# Nanobody design against a DUF4440 domain protein

The target is a DUF4440 domain-containing protein from Bacteroidota.

Target sequence: MSSIILNEQKILDIENQLREAMQKSDVGILDQLLHDDLLFVLSDGEVITKEMDLETHRSGNLVLEEITSSIDSVKQIGENVVVTLSSKIKGKMLEQNFEGNFRYLRVWKMFDGQLKVIAGSCVAI

Starting nanobody, numbered sequentially along the chain: QVQLQESGGGLVQPGGSLRLSCAASGFTVSTKVMGWFRQAPGKEREFVAASSSLFNATNYADSVKGRFTISTDNAKNTVYLQMNSLNSGDTAVYYCAAIRNQFLMSVDDKFWNYWGQGTQVTVSS

All structures and binding outcomes here were computed, and none was measured.

## CDR2 and the center of CDR3

The first candidate combined N56S and A57N in CDR2 and was predicted to bind far worse than the starting design. Binder N56 had only grazed target Q96, while A57 rested against target M93 and Q96. A polar asparagine may fit poorly beside methionine, but the variant had no reliable placement, and neither replacement can be blamed alone.

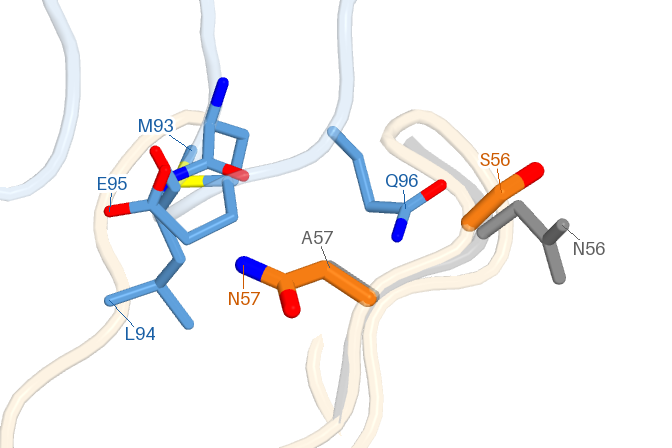
A57N and N56S overlaid on the earlier pose near target M93, L94 and Q96, with old side chains gray, new ones orange and target residues blue. Only one of the repeated predictions is pictured each time, with dashes for its possible hydrogen bonds; a bond that most other predictions lack is treated as absent in the text.

N101Y, in CDR3, left predicted affinity about the same. The asparagine had touched target I48 and hydrogen-bonded to target T56 and the M52 backbone. Tyrosine gave up those bonds and lay against target L42, I48 and M52, while neighboring binder residues shifted their contacts. Hydrophobic packing apparently offset the lost polar interactions, and the starting design remained the running best.

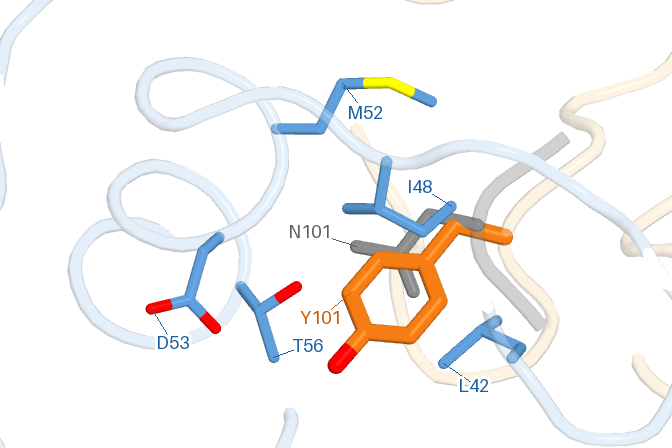
N101Y among target L42, I48, M52 and T56.

## The acidic patch and the surrounding hydrophobic contacts

With A57W in CDR2 and R100Y in CDR3, predicted binding was far weaker. Binder R100 had formed a salt bridge with target E46, which tyrosine cannot do, and tryptophan demanded much more room than alanine beside target M93 and Q96. Either could explain why no convincing complex emerged.

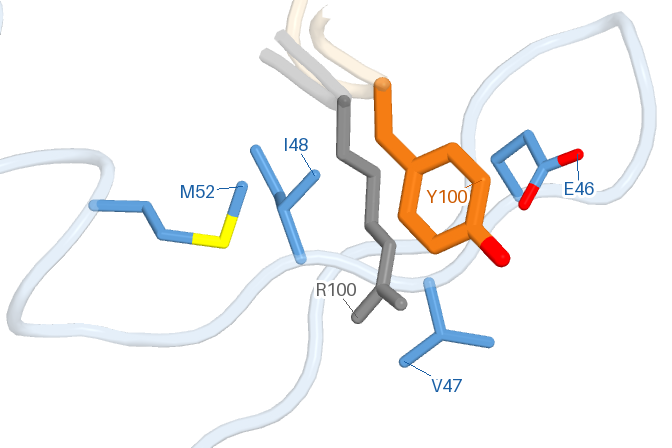
R100Y near target E46, V47, I48 and M52.

The pairing of T31E in CDR1 with F55I in CDR2 underperformed by a wide margin in silico. Binder T31 had sat against target D44, so glutamate risked repulsion between like charges. Binder F55 had nestled among target L62, M93 and F98, a hydrophobic cluster that isoleucine may cover less well. The variant's binding mode was too uncertain to separate these ideas.

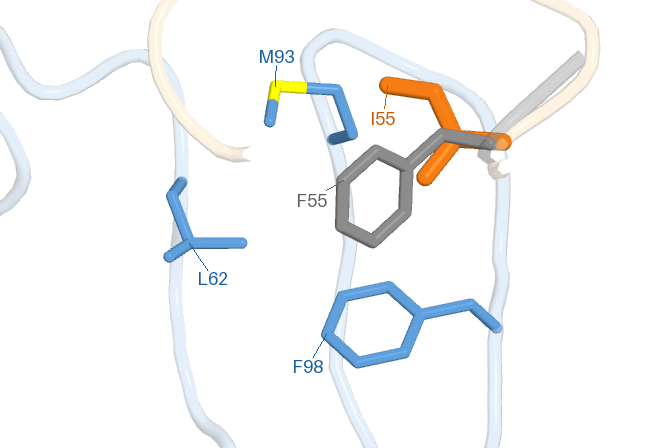
F55I overlaid on the earlier pose beside target L62, M93 and F98.

A candidate carrying N59R and R100Y was strongly disfavored by the calculation. Binder N59, in CDR2, had touched target L94, and arginine put a long, charged side chain in its place. R100Y again removed the positive charge facing target E46. That shared replacement was a suspect, although it was never tested alone and this complex could not be modelled with confidence.

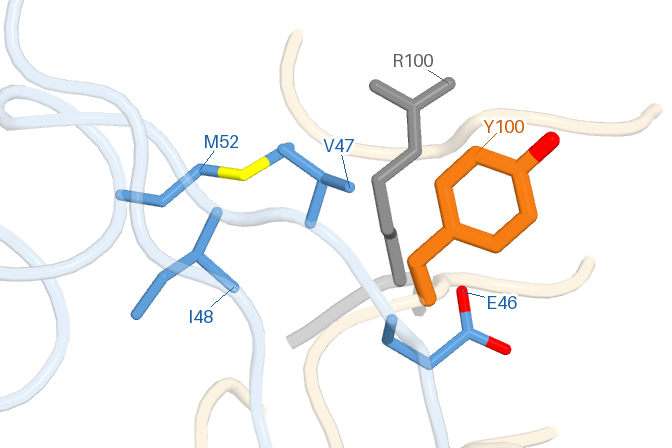
R100Y with target E46, V47, I48 and M52 around it.

Predicted affinity fell sharply with T31D and F55K, and no dependable pose was found. Both plausibly put charge where it was unwelcome: aspartate next to the target's acidic D44, and lysine where the binder's phenylalanine had met target L62, M93 and F98.

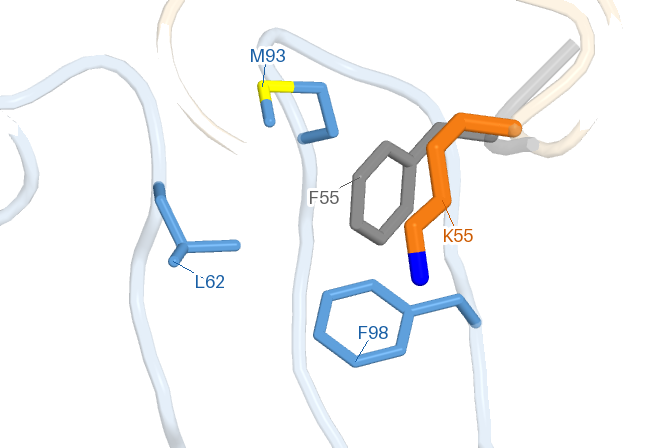
F55K superimposed on the earlier pose near target L62, M93 and F98.

Next came N59V in CDR2 with L104Y in CDR3, a combination predicted to bind much worse. The original residues had touched target L94 and E55, respectively. Valine seems a reasonable neighbor for leucine, whereas tyrosine might crowd the helix carrying target E55. Without a trustworthy structure, that remains a guess.

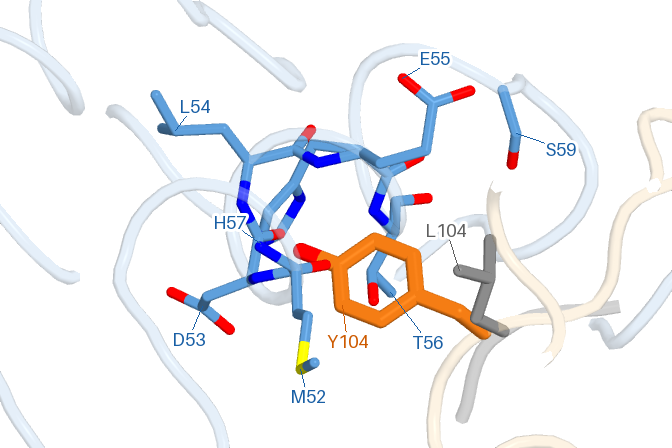
L104Y overlaid on the earlier pose near target M52, E55, T56 and S59.

R100S and L104P, both in CDR3, also underperformed badly in silico, leaving no credible placement. Serine has neither the reach nor the charge to replace arginine's salt bridge to target E46. Proline removed the leucine that touched target E55 and may have distorted the loop as well. The starting design was still the running best.

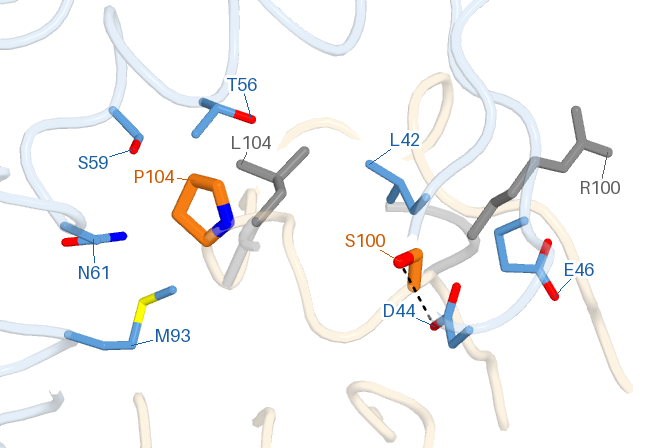
R100S and L104P, with target residues including D44, E46, T56 and N61.

The candidate with T31Y and R100K was predicted to bind better and became the running best. Binder Y31 touched target D44 as threonine had, without adding negative charge. Binder K100 stayed against target E46, though the salt bridge was no longer seen, and it gained contact with target M52 and a hydrogen bond to the V47 backbone. A long, flexible, positive side chain may suit this acidic spot, but the credit belongs to the pair.

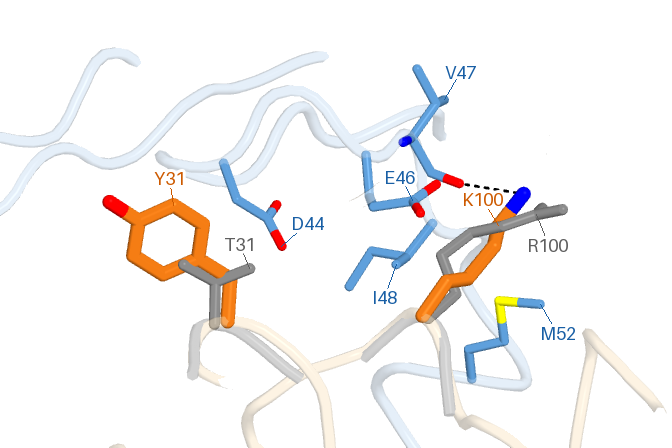
R100K and T31Y near target D44, E46, V47 and M52.

F55V, made on that new background, drew a far weaker binding prediction. The phenylalanine's fit against target L62, M93 and F98 gave way to an unresolved complex. Since this replacement stood alone, it showed that position 55 matters. Together with the isoleucine and lysine candidates, it suggests that the cluster needs a broad hydrophobic surface, such as an aromatic ring.

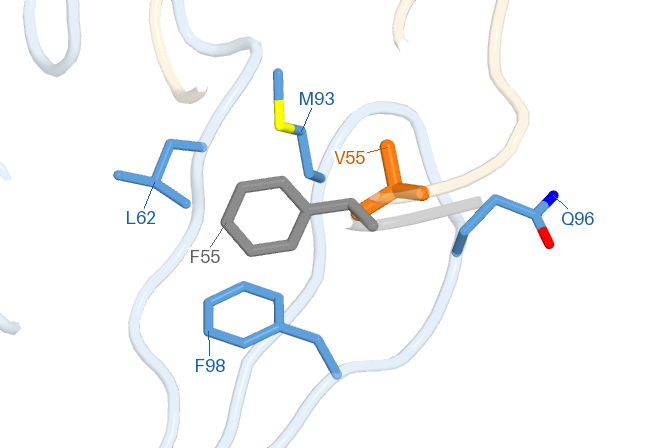
F55V beside target L62, M93, Q96 and F98.

## CDR3 along the target helix

N101Y and M105I together outperformed the running best in silico, and both were carried forward. Binder Y101 again exchanged hydrogen bonds for packing, now against target L42, I48, M52 and T56. Binder I105 kept methionine's backbone hydrogen bond to target N61 and its contacts with N61 and M93, but lost target L94.

Nearby, binder L104 gained contact with target M52 and T56, and binder S106 hydrogen-bonded to target E55. Binder F55 lost touch with target L62, as did binder F103 with target L42. The loop seems to have settled more closely along the helix. N101Y alone had been neutral on the earlier background, so the gain may depend on the combination.

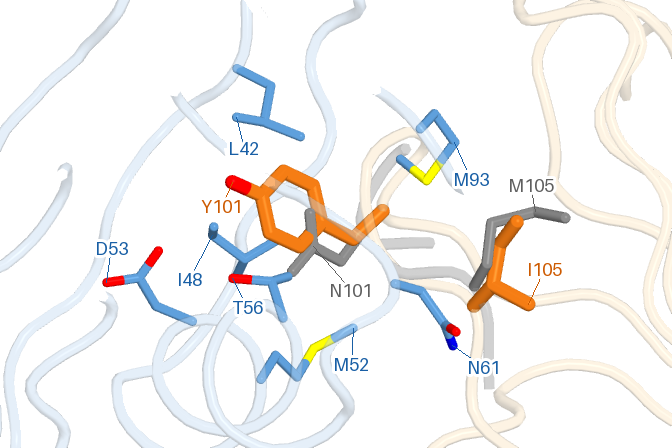
N101Y and M105I, with target L42, I48, M52, T56, N61 and M93.

## The edge of CDR2

Predicted affinity rose with L54F, which joined the running best. Neither leucine nor phenylalanine made a lasting contact with the target, so the contacts do not explain the result. An effect on the shape of CDR2, next to binder F55, is one possibility.

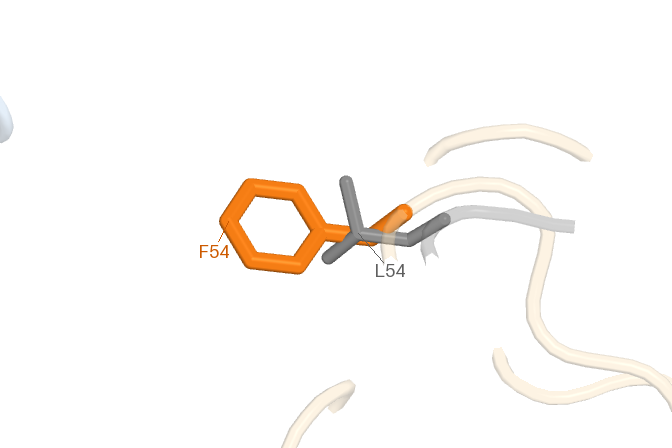
L54F, with no target residue close enough to be drawn.

## Hydrophobic side chains of CDR3

The calculation disfavored F103L, and phenylalanine stayed. In the running best, binder F103 reached target L62, F98 and F102. Leucine kept L62 but lost the target's aromatic residues, suggesting that the ring supplied reach and aromatic packing that a smaller side chain could not.

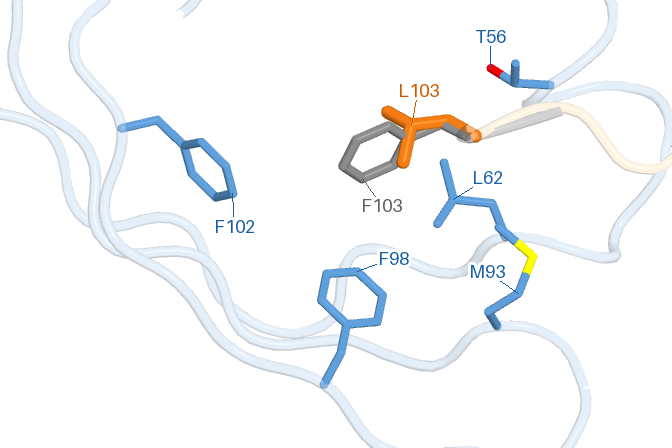
F103L near target L62, M93, F98 and F102.

With L104Q alone, predicted binding was much weaker and the model found no reliable arrangement. Binder L104 had lain against M52, E55 and T56 on the target helix. Glutamine is similar in size but polar, so the nonpolar surface probably mattered. The tyrosine and proline candidates, though each carried another replacement, are consistent with a need for leucine's shape too.

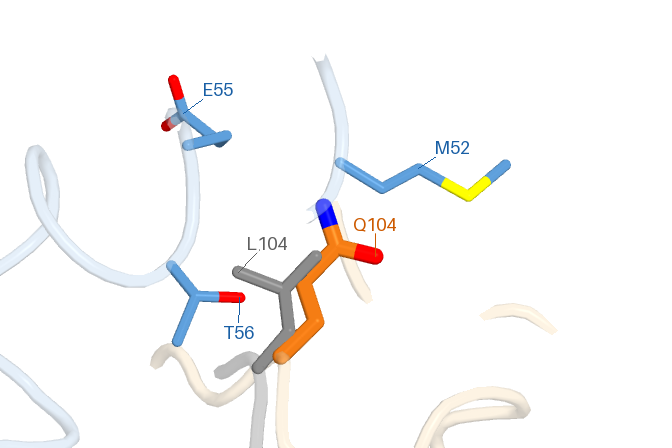
L104Q beside target M52, E55 and T56.

Combining A57V in CDR2 with the reversion I105M made little difference to predicted affinity, and neither was kept. Binder V57 added target M93 and L94 to alanine's contact with Q96. Binder M105 retained the backbone bond to target N61 and touched N61 and L94 instead of M93. Elsewhere, binder F103 lost target F102, and binder S106 lost its bond to target E55. The gains and losses may have cancelled.

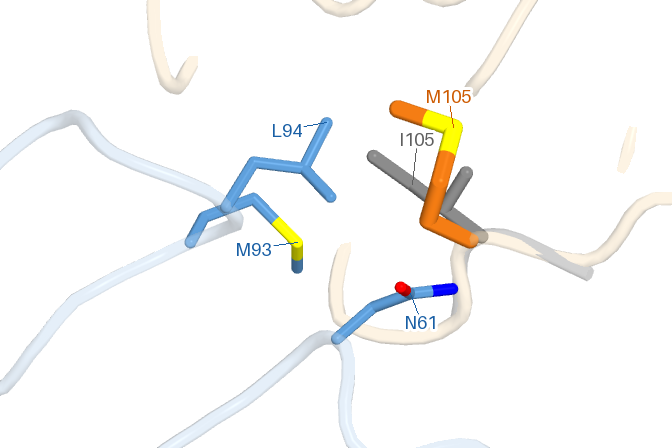
I105M near target N61, M93 and L94.

## The complete interface

The best design overall carried T31Y, L54F, R100K, N101Y and M105I. It was predicted to bind far better than the starting nanobody, with moderate confidence in the modelled interface.

Final sequence: QVQLQESGGGLVQPGGSLRLSCAASGFTVSYKVMGWFRQAPGKEREFVAASSSFFNATNYADSVKGRFTISTDNAKNTVYLQMNSLNSGDTAVYYCAAIKYQFLISVDDKFWNYWGQGTQVTVSS

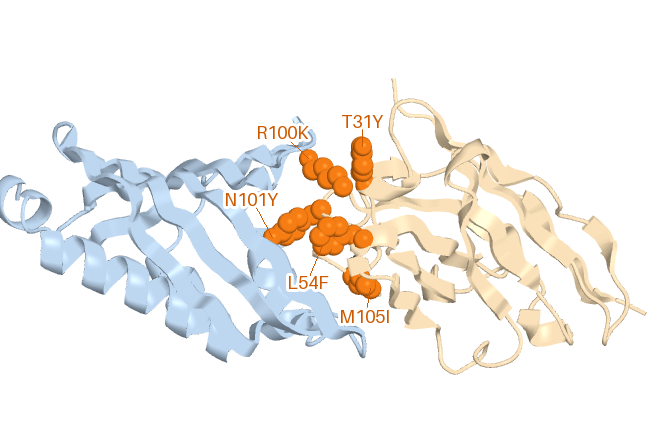
The final complex, with the target pale blue, the binder pale orange and side chains that differ from the start as orange spheres.

## What this target wants

The predictions favor aromatic side chains at binder positions 55 and 103, with F55 against target M93 and F98, and F103 against target L62, F98 and F102. Along the target helix they favor leucine at binder 104. These positions have the clearest evidence, since a single replacement at each lowered predicted affinity. Smaller aliphatic residues at 55 or 103 and a polar one at 104 are best avoided.

At the acidic patch of target D44 and E46, the favored designs kept positive side chains: binder K32, which formed salt bridges but was never varied, and lysine or arginine at 100. Candidates with an acid at binder 31 or no charge at 100 fared poorly in silico, though always alongside another replacement.

Binder Y101 against target L42, I48 and T56 was favored in combination with I105. Position 105 accepted isoleucine or methionine, both preserving the backbone bond to target N61. Binder 57 appears to suit a small nonpolar residue, and phenylalanine was favored at 54 despite making no steady contact. Binder S106, F111 and Y114 completed the modelled interface at the target's glutamates, but their preferences were not tested.